Designing a minibinder against Puccinia POP5

The surface this binder covers on POP5, a protein subunit of ribonuclease P/MRP from Puccinia, has two main parts. One is a run of strand and loop near the N-terminus, where basic and hydrophobic side chains mingle. The other lies later in the chain, where a strand leads through a short loop into a positively charged helix.

Target sequence: MVRFKARTYMNRYLLVQLIYGPRESSTGGCPAGGSGKVVNEKSLIDLIRQSIQINFGDLGAGEAGADLNLKYYSPVTSTLILRCKRDQVNRVRASLLFINQINSQTPVIFNVIHLSGTIRKTQSFLIEFDRQSILSFNNDNQNQTQTAEQSKAHFDKILDLEP

The starting binder has 92 residues, with four helices and a strand that pairs with the target's N-terminal segment.

Starting sequence: GITAKDLEEVIKELIKKYEEKLKEEGEVEIDVNQIQEAILEQFQNRYPDIFKIISDDSVYRIGENLMKFLVTGDEKYLEEILKELEELLKQQ

Structure prediction before any mutation:
């Protein structure tokens, strides 16, 4: 009788910071899609899968996309965590590099700031990264009480992430 | 600080948990990713600064050997874990 069965597919976690560029002002126009289009988990994963498809074809989209999962997205801190198979990480990283805009008008860089084999090490890095970001923001503002409650809920969400 | 025996005790507790789950369910699938996360969780619970000294490669090797021990029952895999723990703590 088999005591244990083993599953050996290895994951990798990419912590990605979205860095937005200035929007091009058009004559007479307000920023398109600002209020009408939301950057959310679905639009982000669709954009990433589309980049994989464009740059690596149907085979690449199948191989990299099968286990690609968006584990976390914070619009407040512009950070997200992607899970992929370890052997697909370079294809995913390249596909992120090739994305240069969101909503067809907003320049963006998908900046990979951390790679790890476990969600726990990714969480640890992200919490420290966000703590430094929040400290910089609070030094410029007097909203410490509101920020403290928002910060606790934010970090609790990060701590509850599952692999 | 921490010793290799302290971390070995954490590994033995994990083995006990998996063996109890097997008795209750009859058959258990071990995901290498889940075992790595469980190792880090238990190490961190015992030693909060573990992430300053443990690399992804170390977690992978400990997790792989633990999984192999659970699947095969061969004690040589526990010996490899102890060696890894001793090497890890030399860097302290």
């Amino acid at each position: 009788m088999v005591r244990f069965k083993a599953r050996t597919y290895m994951n990798r976690y990419l912590l990605v910071q979205l860095i937005y560029g200035p929007r091009e002002s058009s004559t007479g126009g307000c920023p398109a899609g600002g209020s009408g289009k939301v950057v959310n988990e679905k639009s982000l994963i669709d954009l990433i899968r589309q980049s994989i498809q464009i740059n690596f074809g149907d085979l690449g989209a199948g191989e990299a996309g099968a286990d690609l999962n968006l584990k976390y997205y914070s619009p407040v801190t512009s950070t997200l965590i992607l899970r992929c198979k370890r052997d697909q990480v370079n294809r995913v990283r390249a596909s992120l590099l090739f994305i240069n805009q969101i909503n067809s008008q907003t320049p963006v860089i998908f900046n990979v700031i951390h790679l790890s084999g476990t969600i726990r090490k990714t969480q640890s890095f992200l919490i420290e990264f966000d703590r430094q970001s929040i400290l910089s923001f609070n030094n410029d503002n007097q909203n410490q009480t509101q920020t403290a409650e928002q910060s606790k809920a934010h970090f609790d969400k990060i701590l509850d992430l599952e692999p | 600080g921490i010793t290799a025996k302290d971390l070995e005790e954490v590994i033995k507790e994990l083995i006990k948990k998996y063996e109890e789950k097997l008795k209750e369910e009859g058959e258990v699938e071990i995901d290498v990713n889940q075992i790595q996360e469980a190792i880090l969780e238990q190490f961190q619970n015992r030693y909060p600064d573990i992430f300053k000294i443990i690399s992804d490669d170390s977690v992978y090797r400990i997790g792989e050997n633990l999984m192999k021990f659970l699947v095969t029952g061969d004690e040589k895999y526990l010996e490899e874990i102890l060696k890894e723990l001793e090497e890890l703590l030399k860097q302290q």

All structures and binding effects described here are computed, and none has been measured. Each design is built on, and compared with, the best one so far, called the reference.

What happens with Asn33Lys, in the binder's second helix? Predicted binding is much weaker. Asn33 hydrogen-bonds to the backbone of target Tyr9 and Asn11 and rests against Met10 and Asn11, whereas the lysine design has no reliable placement. A long, positive side chain probably cannot reproduce the short amide's backbone bonds.

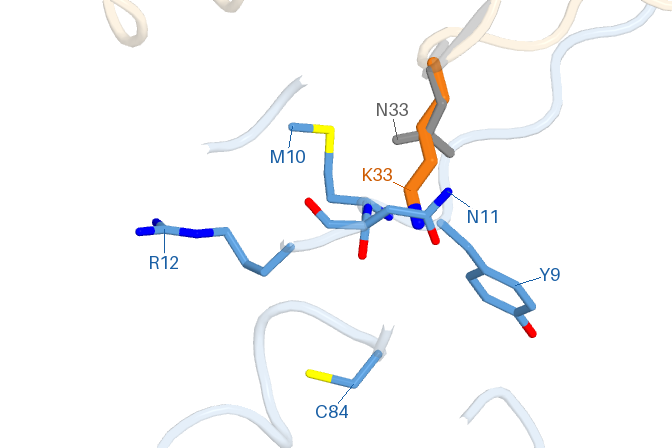
Asn33Lys overlaid on the reference pose, with the old side chain gray, the new one orange, and target Tyr9, Met10, Asn11, Arg12 and Cys84 blue. These views use one predicted model apiece and draw its polar contacts as dashes; the text counts only contacts that most of the models share.

How does Leu40Tyr, further along that helix, compare? It underperforms in silico. Leu40 sits against target Thr118, Arg120 and Lys121, and with tyrosine the binding mode becomes uncertain. Leucine may fit among the carbon-rich parts of those side chains where a rigid ring cannot.

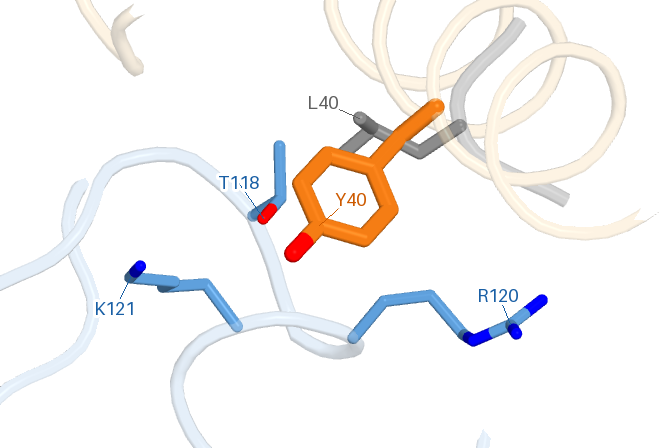
Leu40Tyr beside target Thr118, Arg120 and Lys121.

What about Leu70Arg, in the fourth helix? This is a far poorer predicted binder. Leu70 helps surround target Phe4, and no convincing complex emerges with arginine. The likely cost is a charge placed in a hydrophobic cluster.

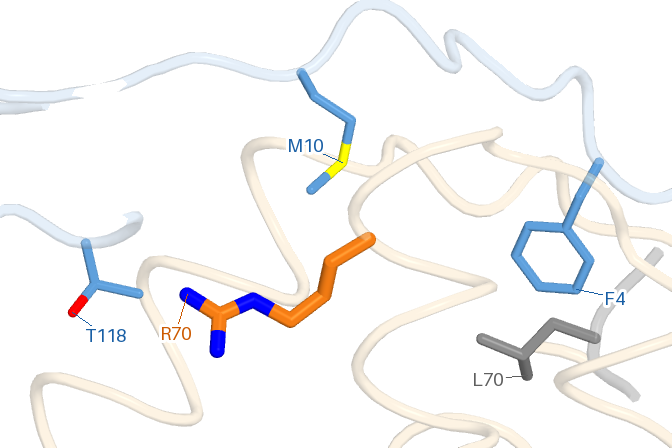
Leu70Arg overlaid on the reference pose, with target Phe4, Met10 and Thr118.

Where does Asp56Ile, early in the fourth helix, lead? It leads to much weaker predicted binding. Asp56 touches target Ser116, hydrogen-bonds to the Gly117 backbone and forms a salt bridge with Lys121. Isoleucine's side chain can make neither polar interaction, which may be why this design cannot be placed reliably.

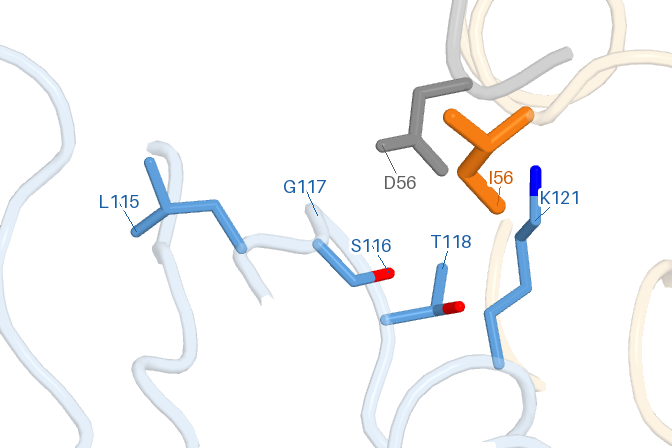
Asp56Ile overlaid on the reference pose, near target Ser116, Gly117 and Lys121.

How does Met67Tyr fare, in the same helix? It underperforms badly in silico. Met67 lies against target Ala6, while the tyrosine design has no trustworthy bound arrangement. Flexible methionine plausibly fits a space too tight for a ring.

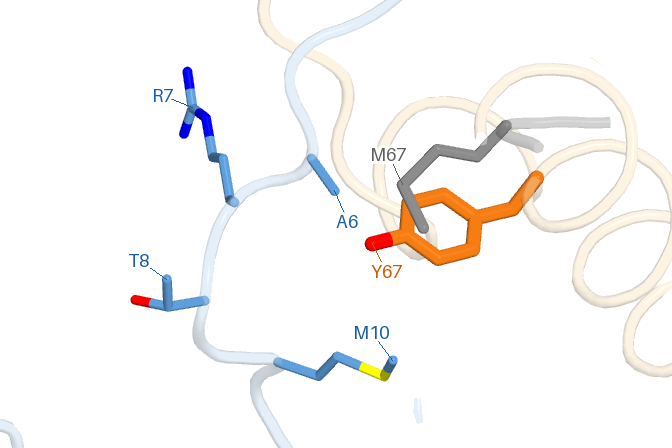
Met67Tyr with target Ala6, Arg7, Thr8 and Met10.

What does Ile53Leu do, in the third helix? Predicted binding is much stronger, and this design becomes the reference. Neither side chain keeps steady contact with the target. Elsewhere, the backbone of binder Phe51 gains a hydrogen bond to target Lys121, while binder Val32 loses contact with target Met10 and binder Asp56 loses its salt bridge to Lys121. Leucine may adjust the binder's internal packing, but the contacts alone do not explain so large a gain.

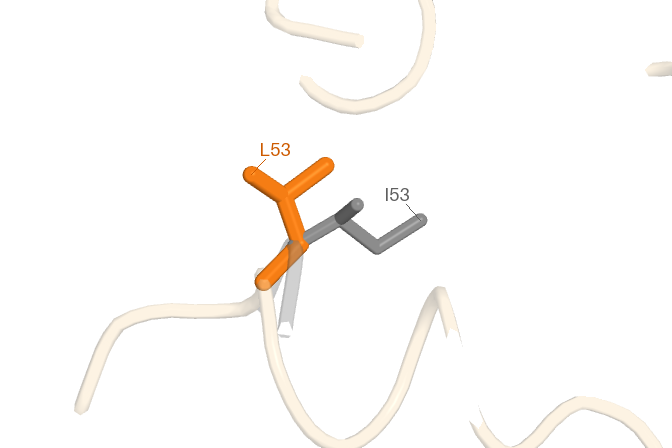
Ile53Leu, with no target residue close enough to draw.

What follows from Glu29Asp, on the binder's strand? Predicted binding is about the same, so the reference stays. Glu29 only brushes target Lys5 and Arg7, and aspartate settles against Lys5. With the charge preserved, length seems to matter little here.

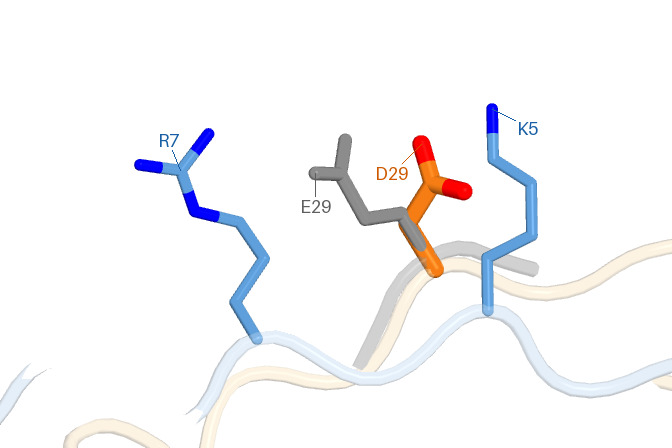
Glu29Asp alongside target Lys5 and Arg7.

And Phe51His, in the third helix? The design is a much poorer predicted binder. Phe51 lies across target Arg120, Lys121 and Ser124, with its backbone bonded to Lys121, but histidine keeps only the Ser124 contact. Binder Val28 also loses a backbone hydrogen bond with target Arg3, although binder Asp56 regains its salt bridge to Lys121. The smaller, more polar ring probably covers the target helix less well.

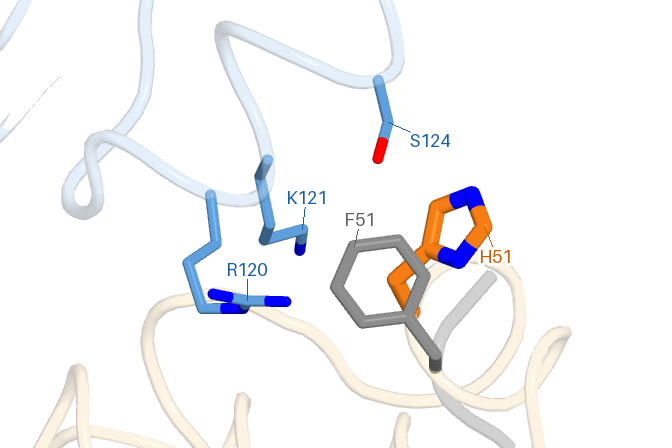
Phe51His facing target Arg120, Lys121 and Ser124.

What is the effect of Glu37Lys, in the second helix? Predicted binding is far weaker. Glu37 contacts target Thr118, Ile119 and Pro163 and hydrogen-bonds to the backbone of Ile119 and Arg120. Lysine leaves the complex poorly defined. A carboxylate suits the exposed amide groups at the start of a helix, so reversing the charge likely removes a cap on the target's helix.

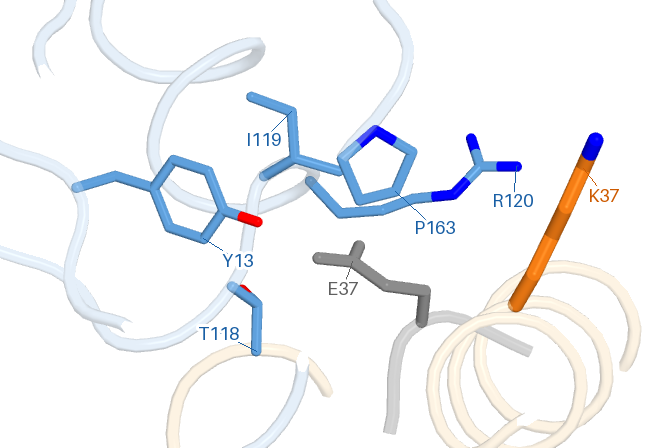
Glu37Lys near target Thr118, Ile119, Arg120 and Pro163.

How does Val32Glu turn out, where the second helix begins? It underperforms the reference in silico. Val32 makes a backbone hydrogen bond with target Arg7 and touches Thr8, whereas glutamate touches Met10 instead. Binder Tyr60 gains contacts with target Arg12 and Gly117, including a hydrogen bond to the Gly117 backbone, but binder Asp56 loses its own bond there and binder Asn33 stops packing against target Asn11. The longer, charged residue appears to unsettle the end of the strand pairing.

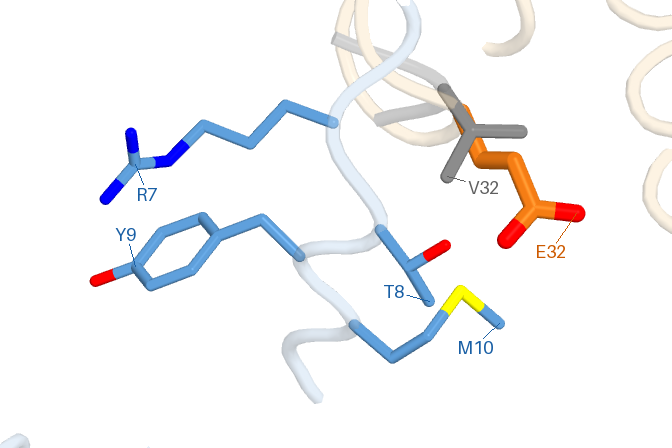
Val32Glu with target Arg7, Thr8, Tyr9 and Met10.

What does the mutation Asp56His bring? It gives a far poorer predicted binder. In the current reference, Asp56 nestles against target Ser116 and hydrogen-bonds to it and to the Gly117 backbone. Histidine, like isoleucine, yields no dependable binding mode, suggesting that the site prefers a compact carboxylate and that polarity alone is insufficient.

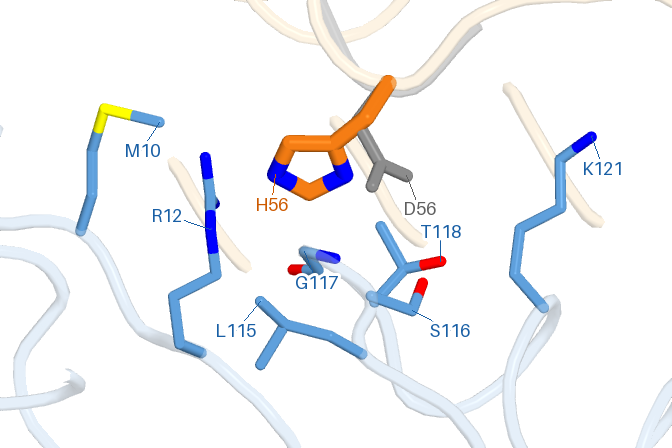
Asp56His overlaid on the reference pose, near target Ser116, Gly117, Thr118 and Lys121.

What about Phe51Tyr? It performs about as well as the reference in silico and is not kept. Tyrosine preserves phenylalanine's contacts with target Arg120, Lys121 and Ser124, adding hydrogen bonds to Ser124 and the Arg120 backbone. Salt bridges from binder Glu27 to target Lys5 and from binder Glu41 to target Arg120 disappear, perhaps offsetting the additions. Taken with histidine, this points to a preference for a six-membered aromatic ring.

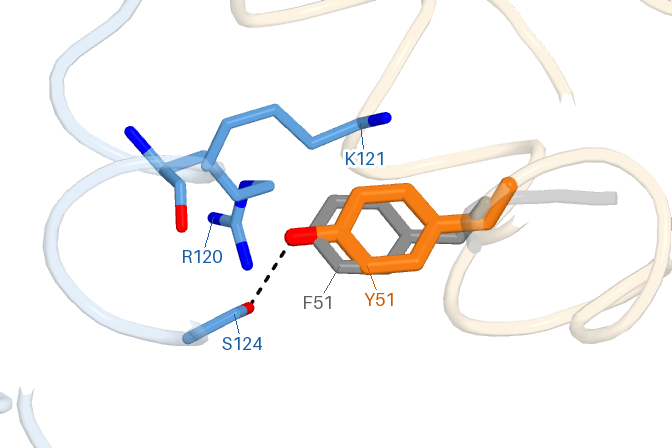
Phe51Tyr beside target Arg120, Lys121 and Ser124.

How does Tyr60Glu, in the fourth helix, compare? It outperforms the reference in silico and is carried forward alongside Ile53Leu. Tyr60 touches only target Met10. Glutamate keeps that contact and adds salt bridges to target Arg12 and Arg86, while binder Val32 regains contact with Met10. Pairing with these arginines is the likely source of the gain.

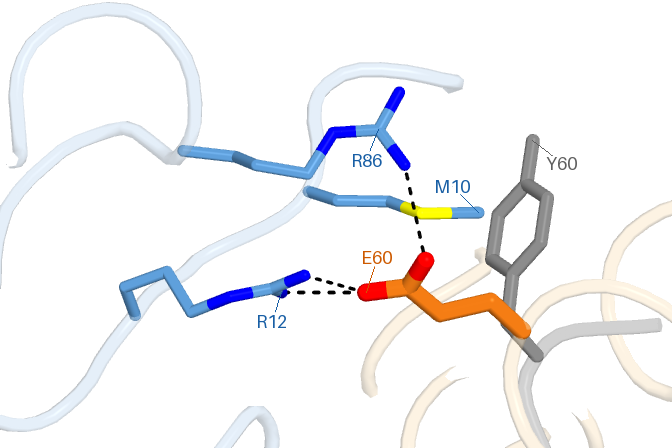
Tyr60Glu with target Met10, Arg12 and Arg86.

What happens with Asp57Glu, a turn earlier? Predicted binding is essentially unchanged, and the reference stands. Neither acid contacts the target steadily, which may explain the tolerance. Binder Leu22 loses contact with target Val2 at no evident cost.

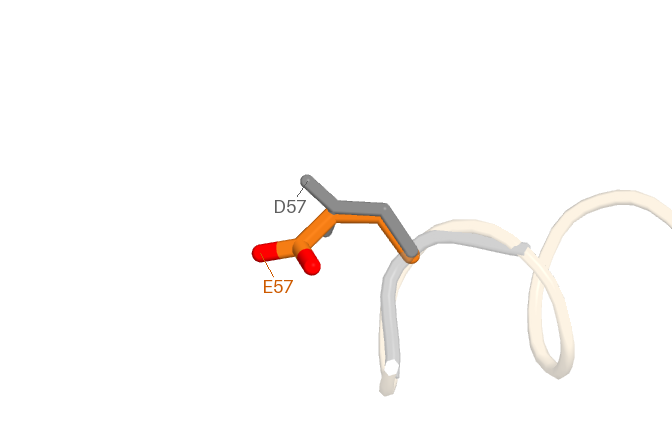
Asp57Glu, with no target residue near enough to show.

Where does Leu22Ala, in the first helix, leave the design? It is about level with the reference in silico, so leucine stays. Leu22 touches target Val2, Arg3 and Phe4, and alanine still reaches Val2 and Phe4. The Arg3 contact appears dispensable.

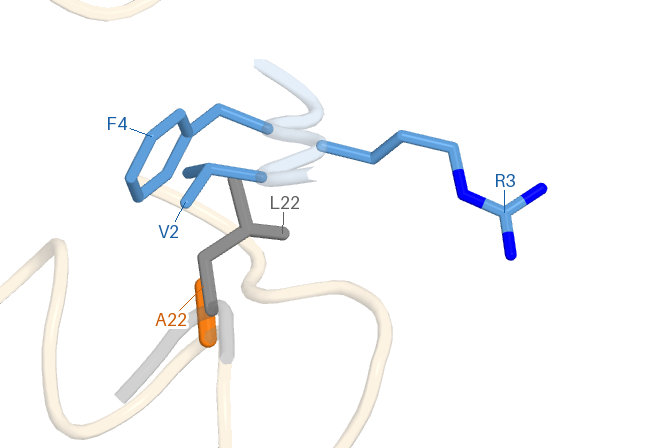
Leu22Ala next to target Val2, Arg3 and Phe4.

What does Val28Phe do, on the strand? It makes a comparable predicted binder and is not adopted. Both residues rest against target Phe4 and form a backbone hydrogen bond with Lys5, though binder Leu22 loses contact with target Val2 in the variant. The extra bulk seems to be accommodated without adding anything.

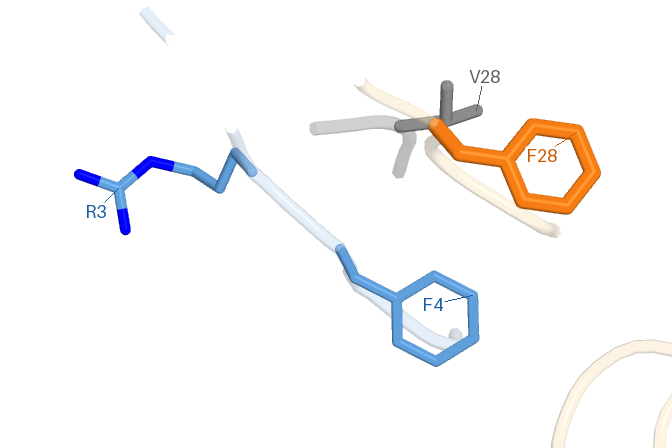
Val28Phe near target Arg3 and Phe4.

The best design overall carries Ile53Leu and Tyr60Glu. It is a far better predicted binder than the start, and its interface is modelled with confidence.

Final sequence: GITAKDLEEVIKELIKKYEEKLKEEGEVEIDVNQIQEAILEQFQNRYPDIFKLISDDSVERIGENLMKFLVTGDEKYLEEILKELEELLKQQ

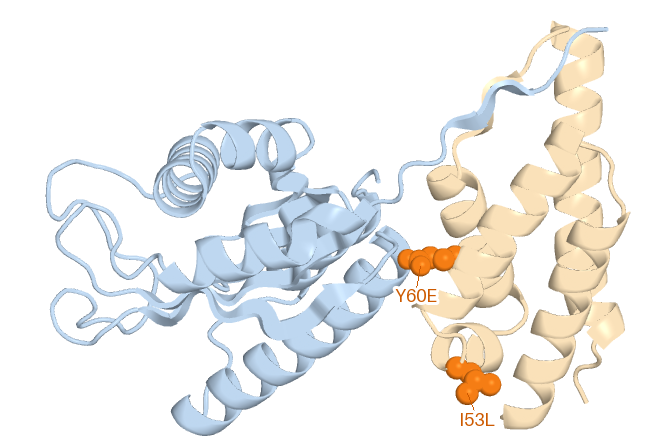
The final complex, with the target pale blue, the binder pale orange, and the side chains from Ile53Leu and Tyr60Glu as orange spheres.

What, then, does this target want from a binder? Along its N-terminal segment, the predictions favor backbone pairing through binder Val28, Ile30 and Val32, a salt bridge from binder Asp31 to target Arg7, and a short amide at binder position 33. They also favor hydrophobic cover for target Phe4, including binder Leu70, and a flexible Met67 over target Ala6.

Around the target's basic helix and the loop before it, the predictions favor carboxylates at binder positions 37 and 56 that reach the target backbone, leucine at 40, and phenylalanine or tyrosine at 51. Glutamate at binder position 60 complements target Arg12 and Arg86, and leucine at 53 helps without steady contact.

Binder positions 22, 28, 29 and 57 tolerate the mutations tried. The changes to avoid, by these predictions, are positive charge at 33, 37 or 70, tyrosine at 40 or 67, histidine at 51, isoleucine or histidine at 56, and glutamate at 32. Even on so basic a surface, an added acid seems to help only where it can reach a partner without disturbing the backbone pairing.